# Designing a helical minibinder against UPF0342 protein KKC1_21480

The target is KKC1_21480, a UPF0342 protein from Clostridia. Its binding site is almost entirely helical, with tyrosines and aliphatic side chains set among glutamates, glutamines and arginines.

Target sequence: MLPYDKAYELAKALAQSEEYKNYLQAKEKLERDDKNLKMLQEFKRRQLAIQMAELAGQEVDEEQIEQVERLYEIISLNPVINEFLTAEYRFSRMMADIQNIINEAISAWFELEDKNDYIN

The binder is a three-helix miniprotein of 91 residues.

Starting sequence: SISFALFAYTRFVRAIFAYEEYLAENPDDDDDEEDRRLLRKLRNLLRAMSDVLDELMSSGSDDDPDLRRTLYSLYREARRVLRELFRRRAA

Predicted complex (target, then binder):
Amino acid sequence: MLPYDKAYELAKALAQSEEYKNYLQAKEKLERDDKNLKMLQEFKRRQLAIQMAELAGQEVDEEQIEQVERLYEIISLNPVINEFLTAEYRFSRMMADIQNIINEAISAWFELEDKNDYIN
Amino acid sequence: SISFALFAYTRFVRAIFAYEEYLAENPDDDDDEEDRRLLRKLRNLLRAMSDVLDELMSSGSDDDPDLRRTLYSLYREARRVLRELFRRRAA
């Protein structure tokens, strides 16, 4: 079916994109240095803790947020981690843009469910 | 530095994809209209954030105080929207 054929073509284009290749290269450089990898893992662990607290309906301590912000300052001094964050951002941007393209092309499908909200 | 905003942008994108999966798995939820409205708002905020981030990175200077102030304002609003999405799921 044509939409599924185009979806497979899109997946192939994504996997071959410079953004995806740069992400994989930056990830590999990061994983080669255990110190850099552990630093990023600690960052992700603190992010996950905040996310889990928010999902449970708990107040997130302002000190926890400040700790994440301080850790990101340390991370920004590390060029391998900075390269990874930049590459991940660019690929995430591409994924978000693709979602927006799809959503705009089929926007009427969403608007039909909102009988009284034709503008959004 | 802008590294925090790069991290935050990625987190918001991943959260949108996760929440879209939740909505696809729960199609009979009566409140899906508000969830979709909040997701549209979050996507719009992310577009604005990426515009500011791209400008900061392309200029070769992440010291522009007006752009950084705008970026932080967008981040705070995106965080607020994401918290509301999570609050609705927890209820």
């Amino acid at each position: 079916m044509l939409p599924y054929d185009k979806a497979y073509e899109l997946a192939k284009a994504l996997a071959q994109s410079e953004e995806y290749k740069n992400y994989l290269q930056a990830k590999e450089k990061l994983e080669r240095d255990d110190k850099n990898l552990k630093m990023l893992q600690e960052f992700k662990r603190r992010q996950l803790a905040i996310q889990m607290a928010e999902l449970a309906g708990q107040e997130v301590d302002e000190e926890q947020i400040e700790q994440v912000e301080r850790l990101y300052e340390i991370i920004s001094l590390n060029p391998v981690i900075n390269e990874f964050l930049t590459a991940e951002y660019r690929f995430s941007r591409m994924m978000a843009d693709i979602q927006n393209i799809i959503n705009e092309a089929i926007s009427a499908w969403f608007e039909l469910e909102d009988k009284n909200d034709y503008i959004n | 530095s802008i590294s925090f905003a790069l991290f935050a942008y990625t987190r918001f994108v991943r959260a949108i994809f996760a929440y879209e999966e939740y909505l696809a798995e729960n199609p009979d939820d009566d409140d899906d209209e508000e969830d979709r409205r909040l997701l549209r708002k979050l996507r719009n905020l992310l577009r604005a954030m990426s515009d500011v981030l791209d400008e900061l990175m392309s200029s070769g200077s992440d010291d522009d105080p007006d752009l950084r102030r705008t970026l932080y304002s967008l981040y705070r609003e995106a965080r607020r929207v994401l918290r509301e999405l999570f609050r609705r799921r927890a209820a």

At the start, binder helix 1 lays aromatic side chains along the target, with its Phe4 against target Tyr72 and its Tyr9 against target Tyr89. Helix 2 meets target Tyr89 and Arg93, and helix 3 reaches target Leu55. Each variant is made from the best design so far and compared with it. All structures and binding outcomes here are computed, not measured.

## Around target Glu69 and Glu54

Ala5Phe, in binder helix 1, has the predicted advantage over the starting design. The alanine makes no lasting target contact, and the phenylalanine only grazes target Glu69. New contacts appear elsewhere, including a salt bridge from binder Asp51 to target Arg93, so the larger side chain may act by adjusting how the binder sits. The replacement is kept.

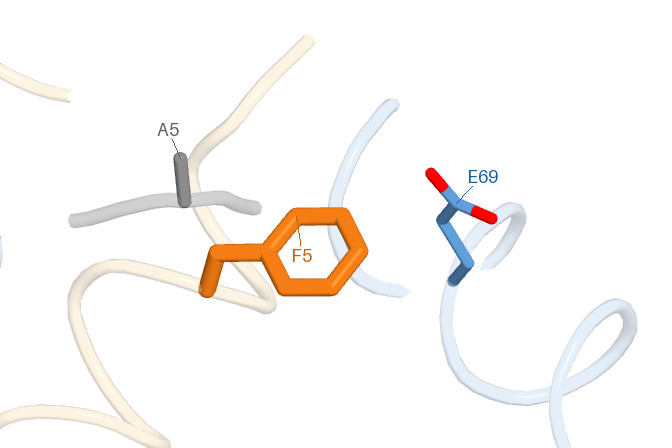
Ala5Phe beside target Glu69, with the old side chain gray, the new one orange and target residues blue. Here and below, any dashes link polar atoms that lie close in one sampled model; some don't hold up in repeat predictions, and the text doesn't count them.

With Arg68Lys + Arg79Ile, both in helix 3, the modelled interaction keeps about the strength of the best design so far. Binder position 68 loses its salt bridge to target Glu69. Position 79 loses its bridge to target Glu54, although the isoleucine rests against that residue and target Gln51. New contacts here and elsewhere may offset the lost charge pairs. Neither replacement is kept.

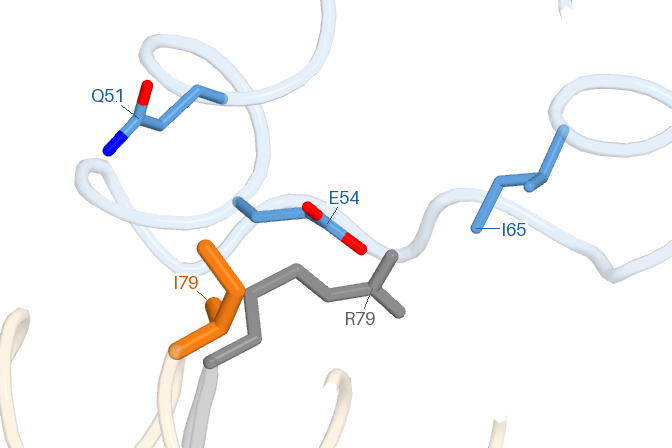
Arg79Ile with target Gln51, Glu54 and Ile65.

Versus the best design so far, Tyr72Arg in binder helix 3 is predicted to bind better. The tyrosine only brushes target Glu69, whereas the arginine forms a salt bridge with it. A long, positive side chain suits this acidic neighbour, which probably explains the gain. Binder Arg72 is carried forward.

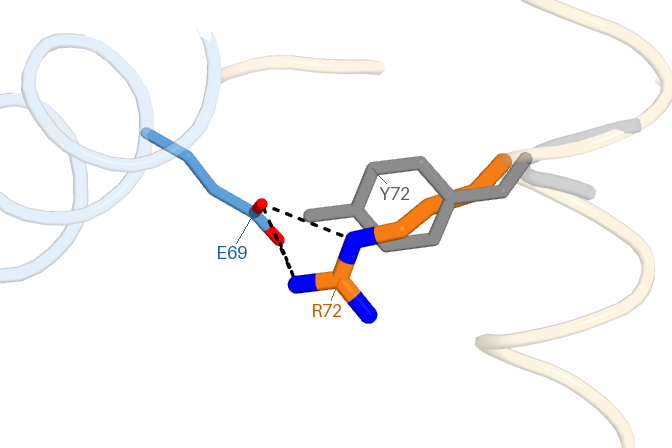
Binder replacement Tyr72Arg with target Glu69.

## Helix 2 and the target's amide side chains

Computationally, the binder carrying Arg47Asn in helix 2 binds comparably to the best design so far. In this model the arginine has only glancing contact with target Asn100 and Glu104, while the asparagine hydrogen-bonds to target Asn100. Such a bond may gain little, since both amides could otherwise bond to water. The arginine stays.

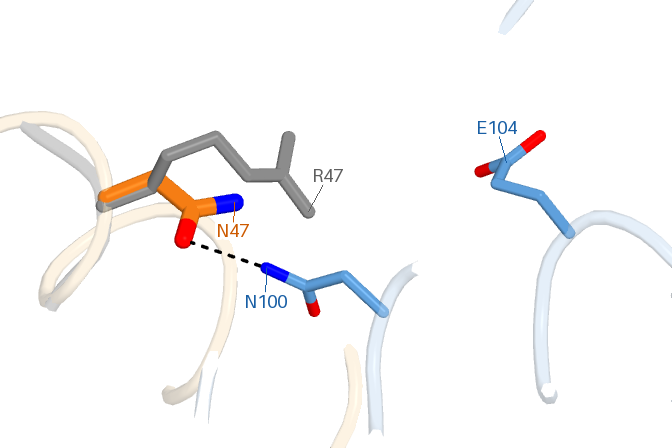
Arg47Asn with target Asn100 and Glu104.

Arg43Lys, a turn earlier on the same helix, is predicted to be neutral for binding. The arginine lies against target Gln99; the lysine keeps the charge but merely skims target Gln99, Asn100 and Asn103. The closer packing apparently contributes little, and the replacement is not adopted.

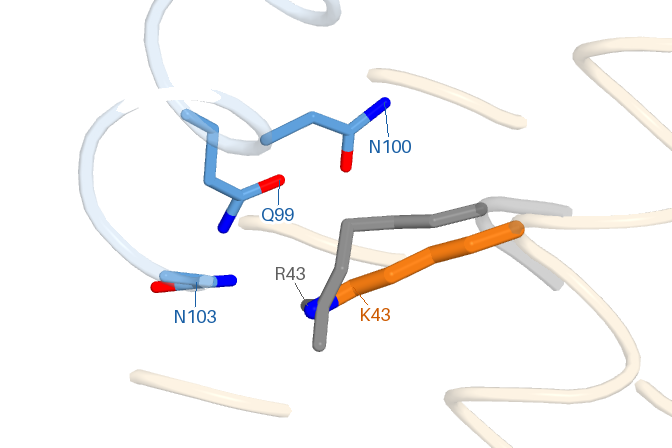
Arg43Lys with target Gln99, Asn100 and Asn103.

## The target's tyrosines and the flanking contacts

Phe7Ala + Thr10Ala + Arg36Tyr leaves the binder's predicted hold tighter than that of the best design so far. In helix 1, binder Phe7 contacts target Lys44, Gln47, Tyr72 and Leu85, and the alanine retains only the tyrosine. Binder Ala10 still meets target Glu88 but gives up the threonine's packing with target Ser92. In helix 2, position 36 loses contact with target Phe110.

Meanwhile, hydrogen bonds form from binder Ser3 to target Ser76 and from binder Arg14 to target Tyr23. Smaller side chains may let helix 1 settle more comfortably, but no single replacement can be credited. All three are kept.

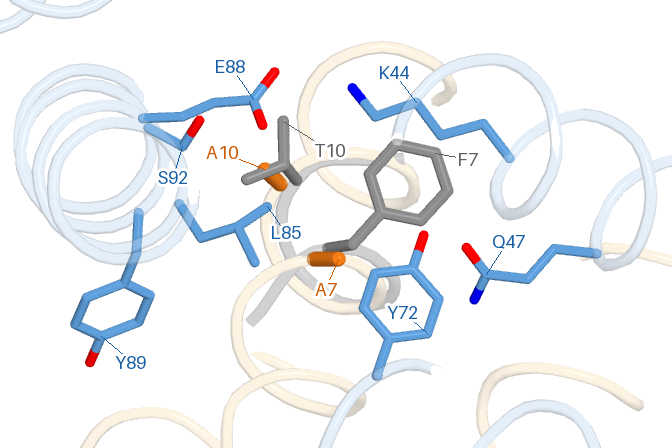
Phe7Ala + Thr10Ala with target Lys44, Gln47, Tyr72, Leu85, Glu88, Tyr89 and Ser92.

Leu53Ile + Arg83Ala against the best design so far gives a computed advantage to the variant. Binder position 53, in helix 2, touches target Tyr89 with either side chain. Position 83, in helix 3, loses its salt bridge to target Glu54 but stays against it. Nearby, binder Arg79 gains packing with target Ile50 and Glu54 and a backbone hydrogen bond with target Gln51. Less crowding between arginines is one possible reason, though the isoleucine may also contribute. Both replacements are carried forward.

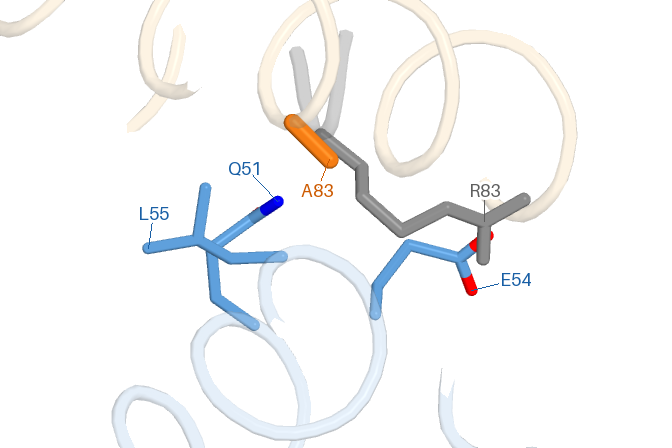
Arg83Ala with target Gln51, Glu54 and Leu55.

The interaction made by Ser3Ala + Arg11Asp + Phe86Arg is expected to be about as strong as that of the best design so far. In helix 1, binder Ala3 stays against target Tyr72 but lacks the hydroxyl that bonded to target Ser76. Binder Asp11 trades a faint contact with target Gln47 for a salt bridge to target Lys44. In helix 3, binder Arg86 preserves the packing with target Leu55 and hydrogen-bonds to target Gln51, while binder Arg79 loses its own bond there. Gains and losses may cancel, and none of the three is kept.

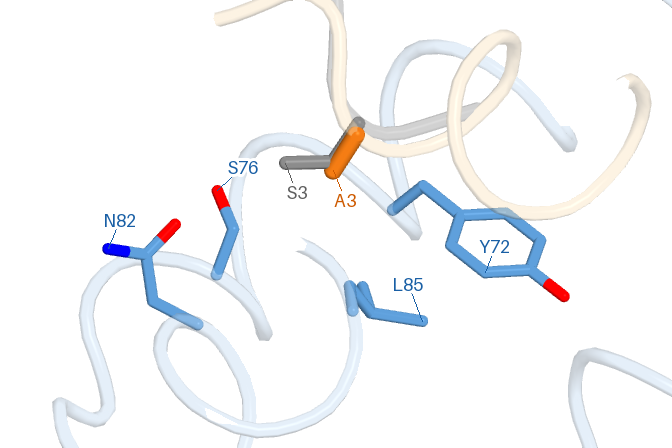
Ser3Ala with target Tyr72, Ser76, Asn82 and Leu85.

## Along helix 1 and into helix 2

Ser1Met, in the binder's opening loop, is predicted to bind about as well as the best design so far. Both residues lie against target Glu73, and the methionine adds a backbone hydrogen bond with it. Chain ends are often mobile, which may limit the value of that bond. The serine remains.

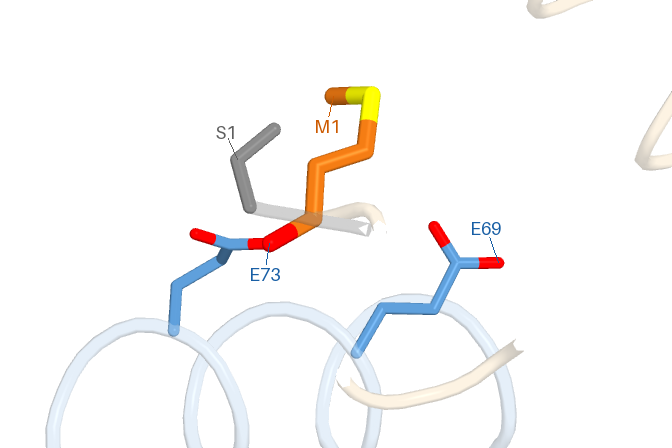
Ser1Met with target Glu69 and Glu73.

In the computation, the binder carrying Phe17Ile in helix 1 binds much like the best design so far. The aromatic ring rests on target Met95 and Gln99, whereas the shorter isoleucine scarcely reaches the methionine. Losing this packing has no clear cost, which suggests that the ring is not a main anchor. The variant is set aside.

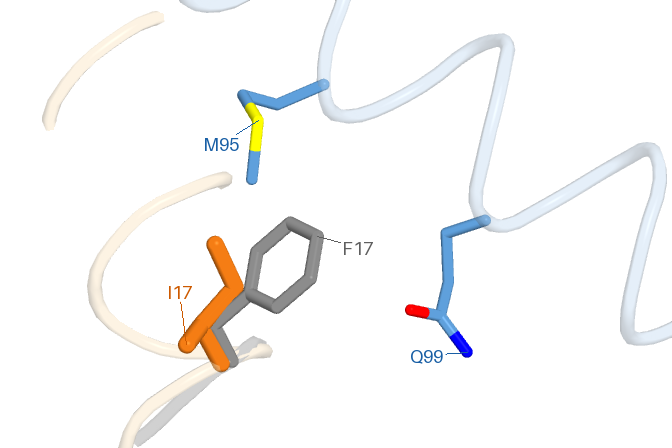
Phe17Ile with target Met95 and Gln99.

Applied to this binder, Arg11Asp + Glu20Gln + Ser50Ala is predicted to be neutral. Binder Asp11 again pairs with target Lys44, but here it also sits near the like charge of target Glu88. Further along helix 1, binder Gln20 preserves the hydrogen bond to target Gln99. In helix 2, binder Ala50 keeps a backbone bond with target Tyr89 and still touches target Arg93, but no longer hydrogen-bonds to the arginine. The new attraction may balance the repulsion and lost bonding. These replacements are not retained.

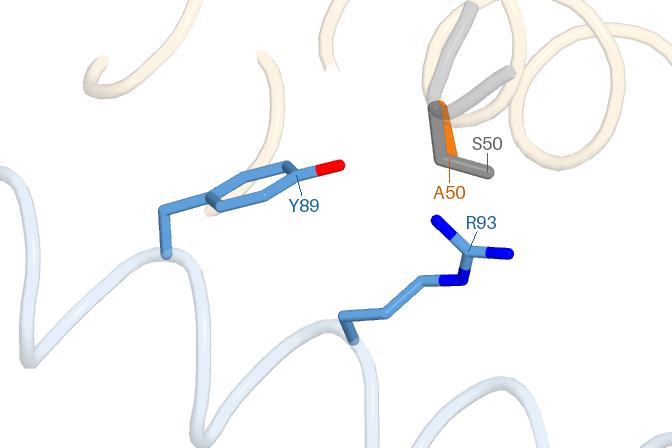
Ser50Ala with target Tyr89 and Arg93.

Ala8Lys, in helix 1, leaves the modelled hold looser than that of the best design so far. The lysine presses against target Gln47, which the alanine hardly reaches. However, binder Phe4 loses its backbone hydrogen bond with that glutamine, binder Ser50 loses its backbone bond with target Tyr89, and binder Arg79 leaves target Ile50. The long side chain seems to disturb the fit across the interface, so the alanine stays.

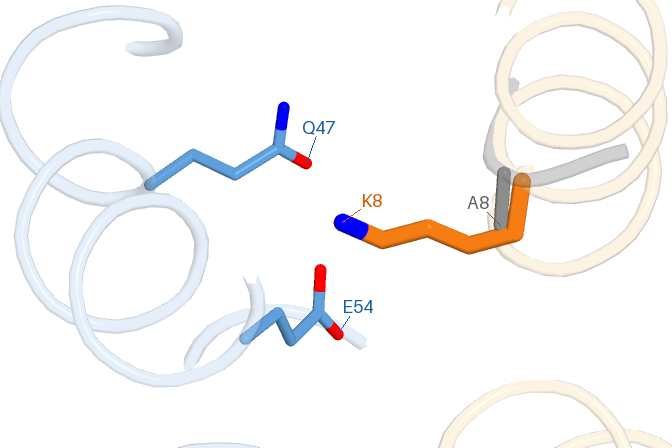
Ala8Lys with target Gln47 and Glu54.

Glu33Gly, in helix 2, against the best design so far is a predicted tie. Neither residue has a persistent target contact, consistent with a position outside the interface. Glycine generally destabilizes helices, but no penalty shows in the computed binding. The glutamate remains.

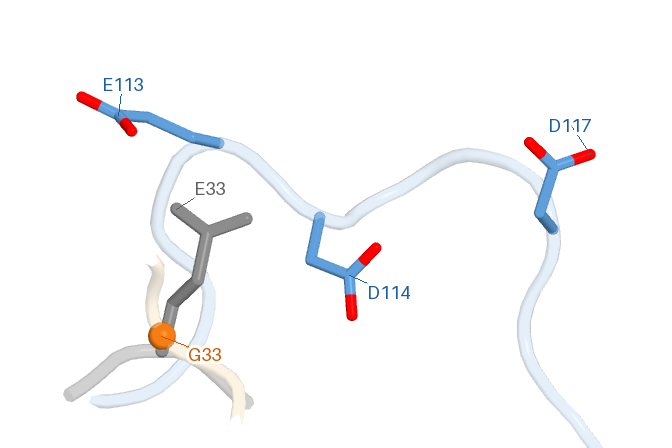
Glu33Gly with target Glu113, Asp114 and Asp117.

## Around target Gln51 and Gln99

With Arg79Asn in helix 3, the computed interaction roughly matches that of the best design so far. The arginine stretches across target Ile50, Gln51, Glu54 and Val60 and forms a salt bridge with the glutamate; the asparagine reaches only the glutamine. Neighbours may compensate, since binder Arg72 gains contacts with target Glu62 and Ile65, and binder Tyr75 meets target Ile50. A residue rich in contacts can therefore still be replaceable. The arginine is retained.

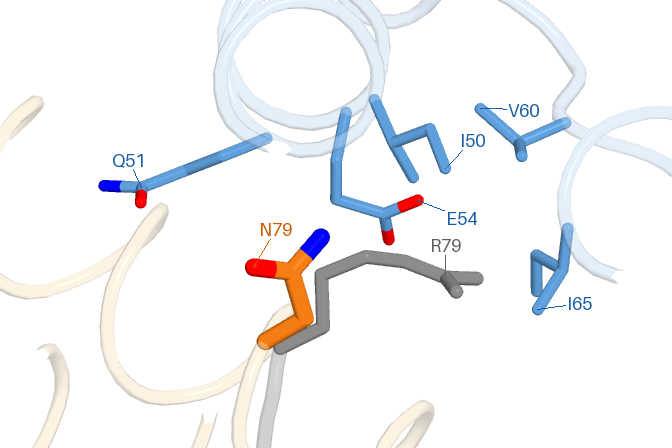
Arg79Asn with target Ile50, Gln51, Glu54, Val60 and Ile65.

On its own, Glu20Gln in helix 1 is predicted to bind about as well as the best design so far. Acid and amide both hydrogen-bond to target Gln99. That partner is neutral, so the binder's negative charge appears unnecessary here. The design is unchanged.

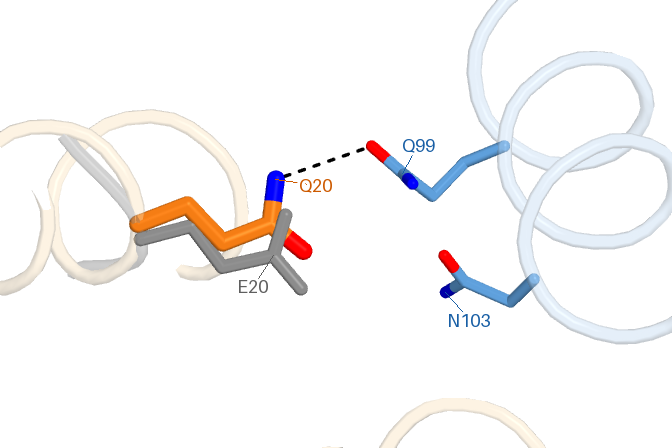
Glu20Gln with target Gln99 and Asn103.

Computationally, the binder carrying Ile16His, a turn earlier in helix 1, binds comparably to the best design so far. The histidine settles against target Gln99, which the isoleucine only grazes, while binder Arg43 shifts from that glutamine to target Asn103. One contact may simply substitute for another, and the replacement is not kept.

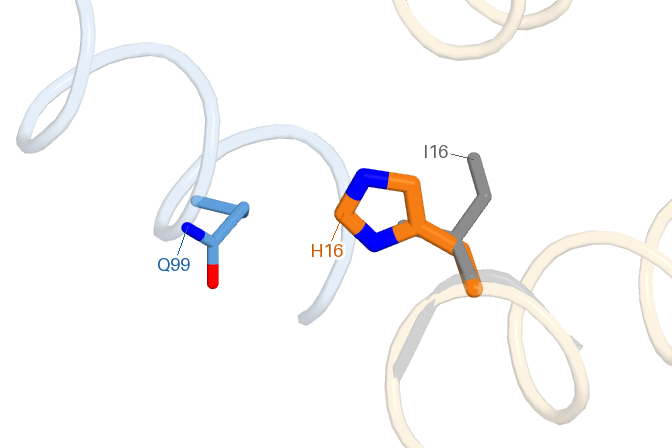
Ile16His with target Gln99.

## What this target wants from a binder

The best design overall carries Ala5Phe + Phe7Ala + Thr10Ala + Arg36Tyr + Leu53Ile + Tyr72Arg + Arg83Ala. It is predicted to bind far better than the starting design, and its interface is modelled with confidence.

Final sequence: SISFFLAAYARFVRAIFAYEEYLAENPDDDDDEEDYRLLRKLRNLLRAMSDVIDELMSSGSDDDPDLRRTLRSLYREARRVLAELFRRRAA

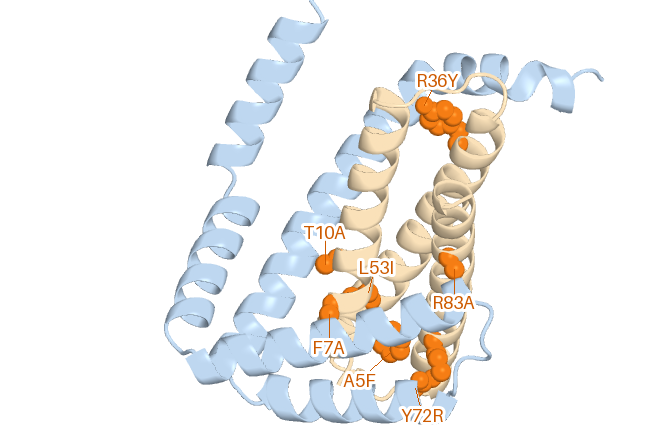
The final complex, with the target pale blue, the binder pale orange and side chains that differ from the start as orange spheres.

The predictions favor a largely hydrophobic helix 1 face that mixes large and small side chains. Binder Phe4 lies among target Ile65, Val68 and Tyr72, while binder Leu6 and Tyr9, joined by Ile53 from helix 2, cover target Tyr89. Charge pairs border this packing: binder Arg14 with target Glu88, and binder Asp51 and Asp54 with target Arg93. Except for position 53, these residues are never varied, so their importance is inferred from structure alone.

Among single replacements, the predictions favor phenylalanine at binder position 5 and arginine at 72, both near target Glu69. Alanines at binder positions 7, 10 and 83, tyrosine at 36 and isoleucine at 53 are supported only in combinations. Helix 3 offers arginines to target Glu54, Glu62 and Glu69, although not every one appears necessary. Around target Gln99 and Asn100, the tested side chains are largely interchangeable.

The replacement to avoid is lysine at binder position 8, where a small side chain appears to preserve the surrounding fit. More broadly, the predictions favor side chains that suit the seating of the whole binder, since an extra local contact often brings no computed gain.